Target, an O-methyltransferase from Bacillota: MITLDKLEDYALRHDIPIMQKEGITYLINELNKHQAHSVLEIGSAIGYSGMMMALNTKGLLVESIERDDLRYQQALDNIHKYHLTDRIHLIHADALEYDKRLLKFAPYDCLFIDGAKAQYRKFFEKYIDLLKEDGFVLADNLDFHGMIFDIEHIKNRNTRALVRKIKKFKDWIFNHDEYQAHYIELGDGLCLITRKDRK

Starting nanobody: EVQLVESGGGLVQAGGSLRLSCAASGRTSSIVLMGWFRQAPGKERTFVARILASDGSTYYADSVKGRFTISRDNAKNTVYLQMNSLKPEDTAIYYCAALVLLSPNVWYEYWGQGTQVTVSS

Backbone model:
Amino acid sequence: MITLDKLEDYALRHDIPIMQKEGITYLINELNKHQAHSVLEIGSAIGYSGMMMALNTKGLLVESIERDDLRYQQALDNIHKYHLTDRIHLIHADALEYDKRLLKFAPYDCLFIDGAKAQYRKFFEKYIDLLKEDGFVLADNLDFHGMIFDIEHIKNRNTRALVRKIKKFKDWIFNHDEYQAHYIELGDGLCLITRKDRK
Amino acid sequence: EVQLVESGGGLVQAGGSLRLSCAASGRTSSIVLMGWFRQAPGKERTFVARILASDGSTYYADSVKGRFTISRDNAKNTVYLQMNSLKPEDTAIYYCAALVLLSPNVWYEYWGQGTQVTVSS
């Protein structure tokens, strides 16, 4: 597996949250198992996950949406530096406001949700119709550093409200009529979501 | 600039076959992928098939898997759509498209004029 050690060190030094190694390894393995050709990423940060996916999945095209001005520019610079400008289309937008008809790599094998945690259901509902029938969704950071397991004792009011929204998303997706969810006990918790089998 | 010219459309009976061609000209070295979309009367344009320029990887809409084959002539910047076991629901205008990287992070779609495919019962 090709690694981005310098970028990982940069993220650590600047307290930039990037996907944990176990999590990105799981995602890359799923992409290769599906022989994936395109992925939509919600939340680019500095480009780490998008570049890791492109470097480790032959022929994969990544479309990635980042709202934050600084993170967008850092991701753009990194994609250029690592010679991935023909593999990654980086979009500077709020994913909930973006006109999804402008997306260029649909339909997708994978929808990777790593943006604002409070909005995971909205991201899912907006973009799910661009996922191939045999495609998968991966949502990251569902354990929220363990806080999901004892919400009532979280002291910070804003943190407690955010963790409640994460729990609500988990409850909702695990009870979904059309999709099945599988919890992956790696990193900070992953959720693999696929269309339910018909008999 | 990239220009796309489709050919090969026509009228065919159900169960029959047809081969579409799309020739690309101009700045073709910047093409990242080529593909086919179709638009039935009164409906939105939908994806059919695509092929990546880099390694020839292909992808198909579920509705055409196993019946349609996209391929590429390496020397001519031409893609083909071989359509077998045609059904009346395949009736549509078929558009060729090319996705082009014009400069870093500047992506543009070029479209052909469309070619009519009509499948009779």

The site is mostly loops, including target His37, Thr85 to Arg87, Lys104 to Pro107 and Lys132 to Asp134, with strand residues such as His89 and helix residues such as Leu76. Numbering is sequential along each chain, not by an antibody scheme. All structures and outcomes here are computed, and none has been tested experimentally. Each design makes one change to the template, the best nanobody so far.

What happens when the nanobody's CDR3 Tyr108 goes to Glu?

Prediction: The design scores below the template. Tyr108 has no lasting contact with the target, yet with Glu the complex cannot be modelled reliably. The ring may support the loop's shape.

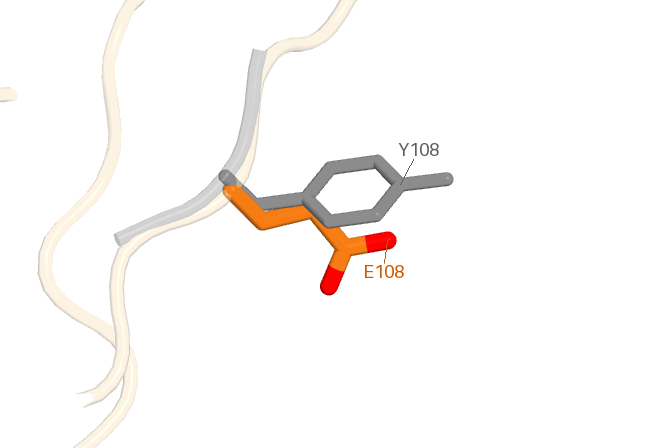
Tyr108 to Glu, with no target residue near enough to draw; close-ups show the old side chain gray, the new orange and target residues blue. Dashes in these pictures mark polar contacts in a single prediction; only those that persist from model to model count as bonds in the text.

How does Asn105 to Glu, in CDR3, fare?

Prediction: It scores level with the template, which stays. Glu still touches target Leu76 but loses Asn's hydrogen bond to the target's Leu90 backbone. The nanobody shifts, trading contacts at target Ser38, Phe105 and Pro107 for others at His37, Leu61 and Asp86, which may balance out.

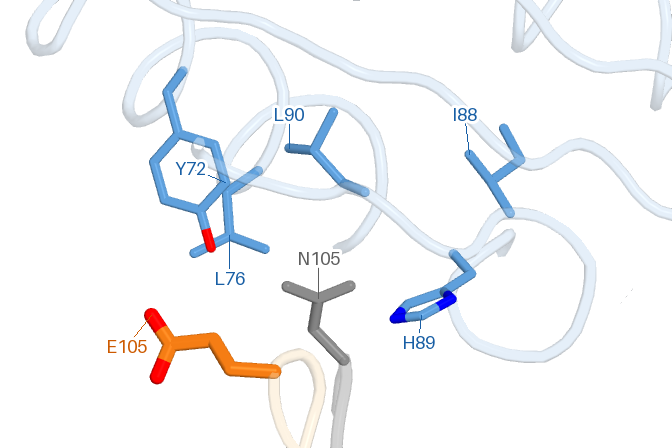
Asn105 to Glu, with target Leu76 and Leu90.

What about Glu109 to Thr, also in CDR3?

Prediction: Predicted affinity rises, and Thr109 joins the template. Glu's salt bridge with target Lys104 gives way to a glancing contact, while nanobody Asp62 comes against target Glu133. These contacts do not explain the gain, though an exposed salt bridge can be worth little when it competes with water.

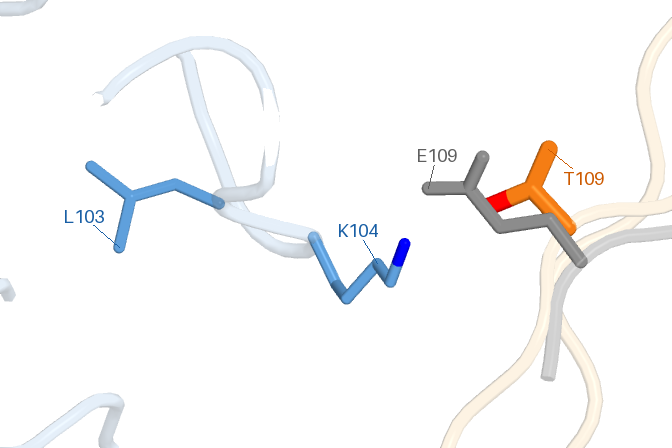
Glu109 to Thr, with target Leu103 and Lys104.

And CDR3 Leu101 to His?

Prediction: Predicted affinity falls sharply. Leu rests against target Asp86, whereas His meets target Thr85 and hydrogen-bonds to its backbone. The nanobody moves, and its Phe47 and Arg50 lose contacts with target Ser38, Phe105 and Pro107. The new bond apparently cannot compensate.

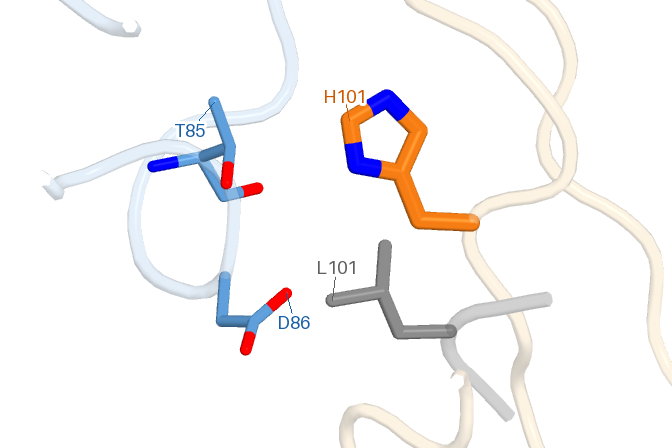
Leu101 to His, with target Thr85 and Asp86.

What does Trp107 to Lys do in CDR3?

Prediction: This design scores far below the template. Trp lies against target Asp86, His89 and Phe105, and with Lys no dependable placement emerges. A flexible, charged chain is probably a poor substitute for that broad ring.

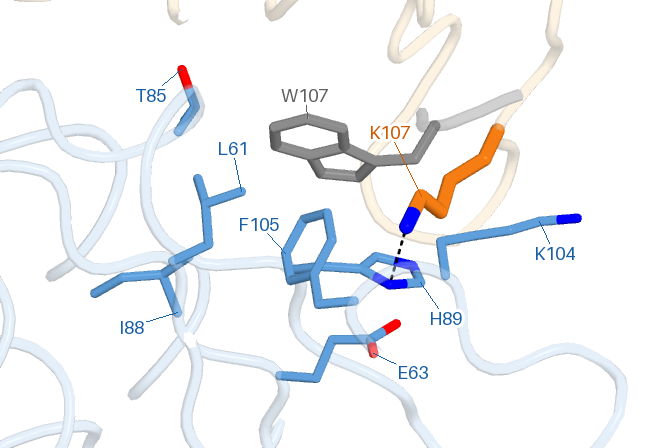
Trp107 to Lys, with target His89, Lys104 and Phe105.

What if the change is Trp107 to Phe?

Prediction: Predicted affinity falls steeply. Phe reaches the same target residues, Asp86, His89 and Phe105, so the contacts alone do not show why. Trp's larger double ring may fill the space more completely.

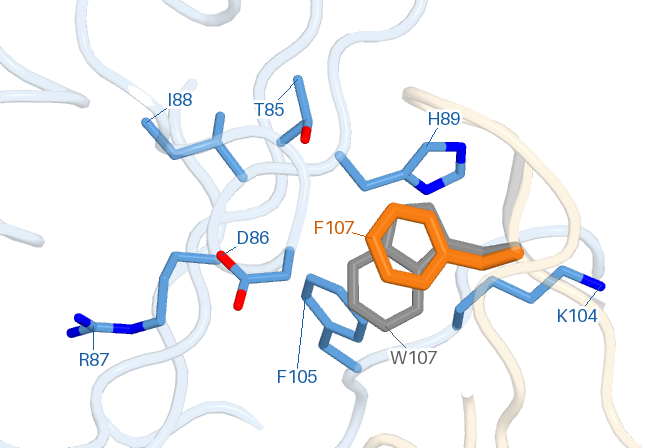
Trp107 to Phe, with target Asp86, His89 and Phe105.

In CDR2, what follows from Asp55 to Phe?

Prediction: The result scores far below the template. Asp only grazes target His37, but with Phe the model cannot settle on a binding arrangement. So light a contact leaves the loss unexplained.

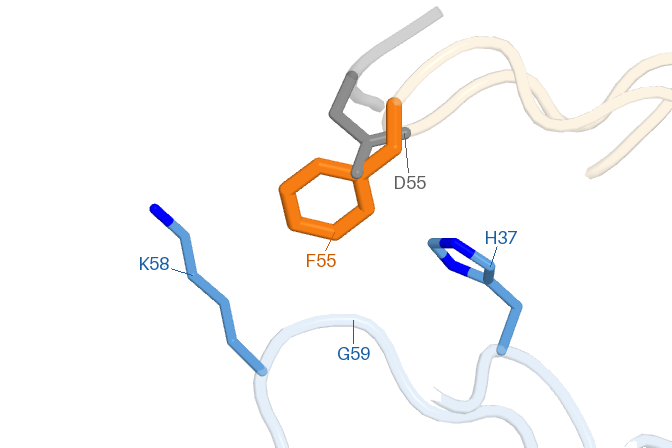
Asp55 to Phe, with target His37, Lys58 and Gly59.

Back in CDR3, how does Leu99 to Lys do?

Prediction: There is a large fall in predicted affinity. Leu sits against target Lys104 and Phe105, and with Lys the docking becomes uncertain. A positive charge beside another lysine and a nonpolar ring is plausibly unwelcome.

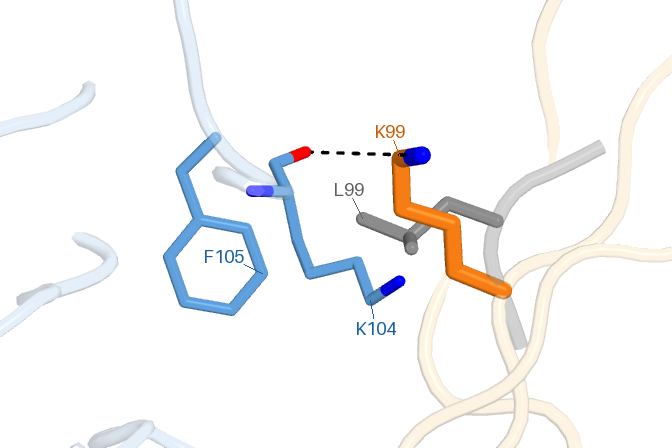
Leu99 to Lys, with target Lys104 and Phe105.

Where does Leu101 to Ile land?

Prediction: It scores below the template. Ile only brushes target Thr85 and Asp86, and the nanobody shifts as it does with His, losing the same Phe47 and Arg50 contacts. Since Ile is also nonpolar, Leu's particular shape seems to matter.

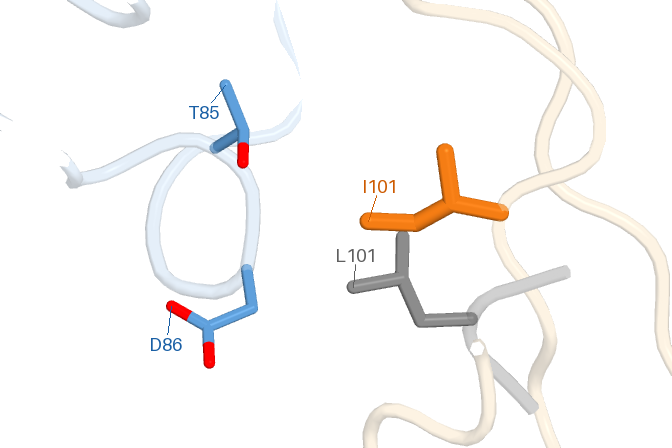
Leu101 to Ile, with target Thr85 and Asp86.

What comes of Arg50 to Phe, in CDR2?

Prediction: Predicted affinity falls a long way. Arg hydrogen-bonds to target Ser38 and the backbone of Phe105, Ala106 and Pro107. Phe cannot make these bonds, and its complex is unresolved. They probably outweigh any repulsion between Arg and nearby target Lys132.

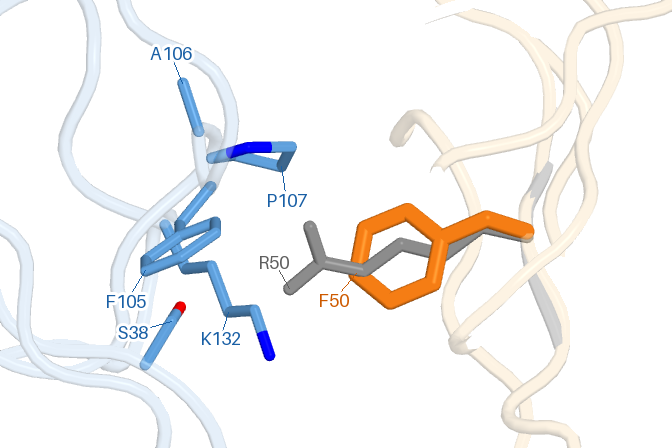
Arg50 to Phe, overlaid on the earlier pose, with target Ser38 and Phe105 to Pro107.

How about Asp55 to Lys?

Prediction: The design scores far below the template. Asp's faint contact with target His37 gives way to an uncertain complex. Reversing the charge near target Lys58 could hurt, but charge reversal cannot explain the loss with Phe.

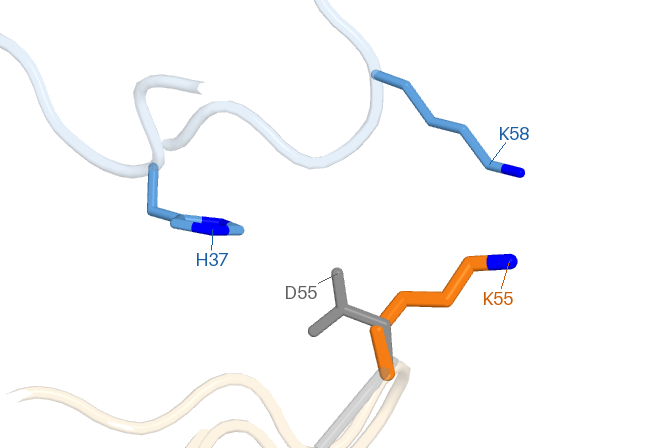
Asp55 to Lys, overlaid on the earlier pose, with target His37 and Lys58.

And Asp55 to Val?

Prediction: Predicted affinity falls heavily. Val skims target Gly59 instead of His37. Nanobody Asn105 gains a hydrogen bond to target Tyr72, but Arg50 loses those to the target's Ala106 and Pro107 backbone. With aromatic, basic and small nonpolar replacements all losing, Asp's short acidic side chain may help position CDR2.

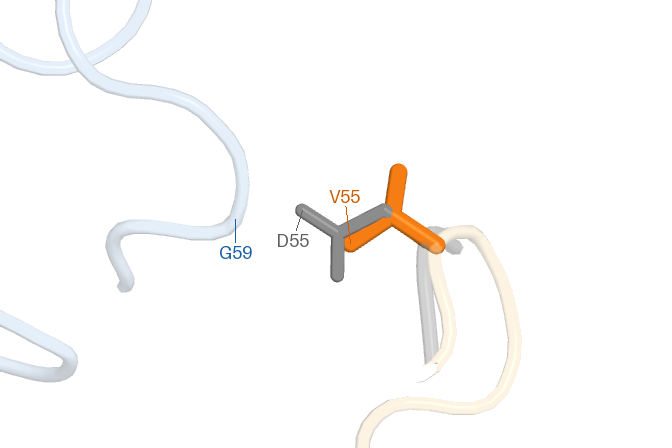
Asp55 to Val, with the old nanobody overlaid on the new pose, near target Gly59.

What is the effect of Tyr59 to Gly, in CDR2?

Prediction: It scores far below the template. Tyr covers target Pro107 and Lys132, and without it the nanobody has no convincing placement. Gly removes a ring suited to proline and lysine's carbon chain, and may also loosen the backbone.

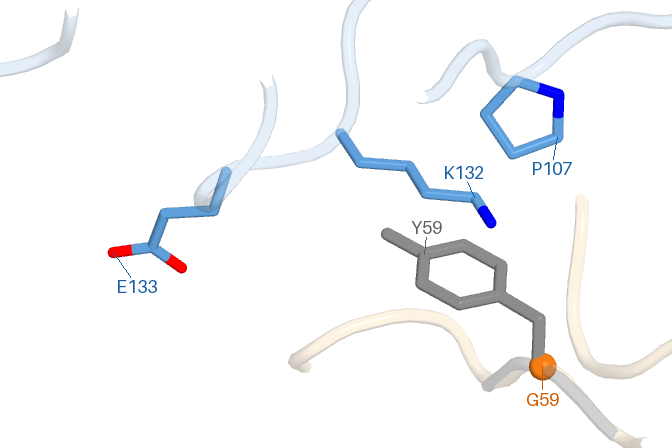
Tyr59 to Gly, overlaid on the earlier pose, with target Pro107, Lys132 and Glu133.

How does Asn105 to His compare?

Prediction: Predicted affinity falls markedly. His keeps touching target Leu76 but loses the Leu90 backbone bond, and nanobody Arg50 loses bonds to target Ser38, Phe105 and Ala106. Glu gives up the Leu90 bond at no evident cost, so the ring's fit may be the trouble.

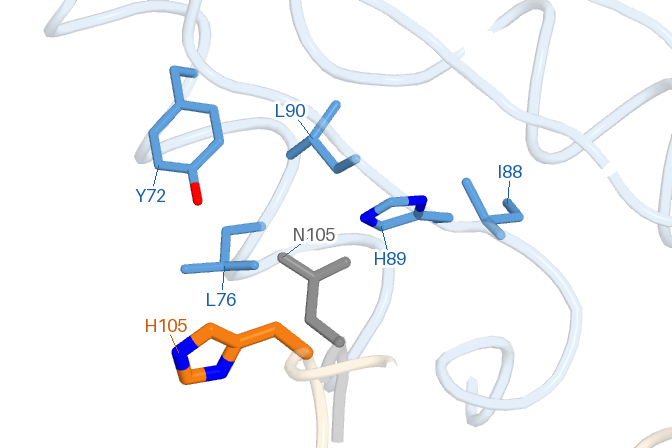
Asn105 to His, with target Tyr72, Leu76 and Leu90.

What happens with Leu99 to Val?

Prediction: The design scores above the template and replaces it, carrying Thr109 and Val99. Val stays against target Lys104 but no longer reaches Phe105. Lost contact does not explain a gain, though together with the Lys result this suggests a preference for something compact and nonpolar.

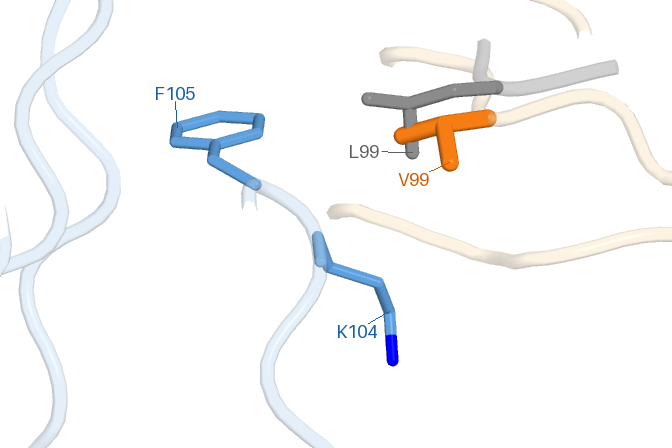
Leu99 to Val, with target Lys104 and Phe105.

What does Leu52 to Phe bring to CDR2?

Prediction: Predicted affinity rises, and Phe52 is carried forward. Both side chains lie against target His37, but a flat aromatic ring may match histidine better. The gain comes despite nanobody Arg50 losing its hydrogen bond to target Ser38.

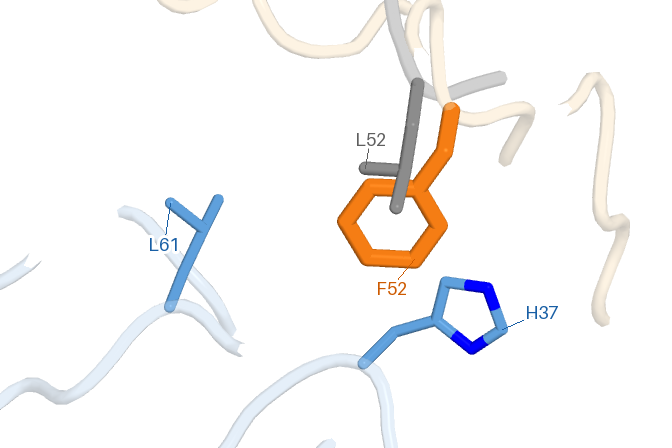
Leu52 to Phe, with target His37 and Leu61.

In CDR1, how does Leu33 to Thr fare?

Prediction: This one scores below the template. Leu lightly touches target Lys104 and Phe105, while Thr makes no persistent contact. Nanobody Asn105 gains a bond to target Tyr72, but Arg50 loses hold of target Pro107 and Tyr59 loses its bond to the target's Glu133 backbone. Leu may be bracing its neighbours.

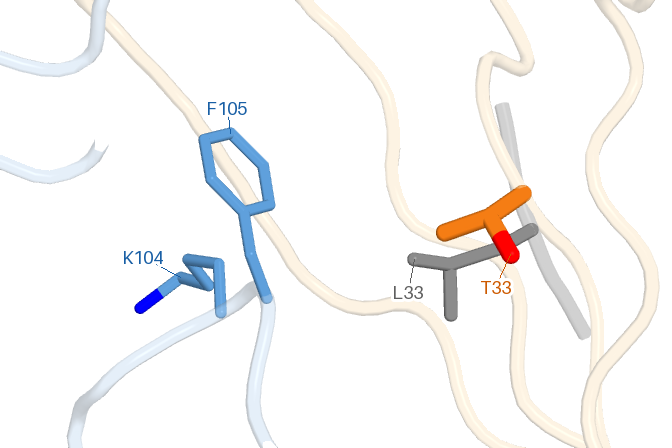
Leu33 to Thr, with target Lys104 and Phe105.

The best design overall combines Glu109 to Thr, Leu99 to Val and Leu52 to Phe. Its predicted affinity is far above the starting nanobody's, and its interface is modelled with confidence.

Final nanobody: EVQLVESGGGLVQAGGSLRLSCAASGRTSSIVLMGWFRQAPGKERTFVARIFASDGSTYYADSVKGRFTISRDNAKNTVYLQMNSLKPEDTAIYYCAAVVLLSPNVWYTYWGQGTQVTVSS

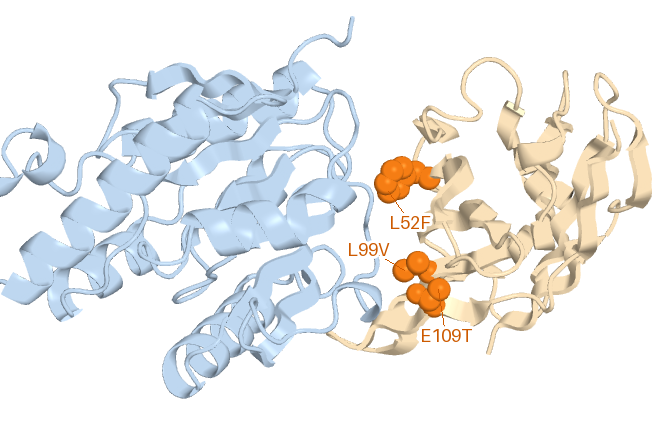
The final complex, target pale blue and nanobody pale orange, with the changed side chains as orange spheres.

What does this target want from a binder?

The predictions favor hydrogen-bond donors for the target's Phe105 to Pro107 backbone, supplied by nanobody Arg50, and broad rings: Tyr59 over target Pro107 and Lys132, and Trp107 against target Asp86, His89 and Phe105. Near target His37, they favor aromatic Phe52 and acidic Asp55.

Nonpolar side chains need the appropriate shape, with nanobody Val99 beside target Lys104, Leu101 against target Asp86, and Leu33 and Tyr108 apparently in support. Nanobody position 105 accepts Asn or Glu, and Thr at 109 is preferred to a salt-bridging Glu.

The predictions argue against Lys at nanobody positions 55, 99 or 107, His at 101 or 105, a smaller ring at 107, and replacing Arg50, Asp55 or Tyr59. Changes that pull Arg50 off the target's backbone usually score lower, even when they add a hydrogen bond elsewhere.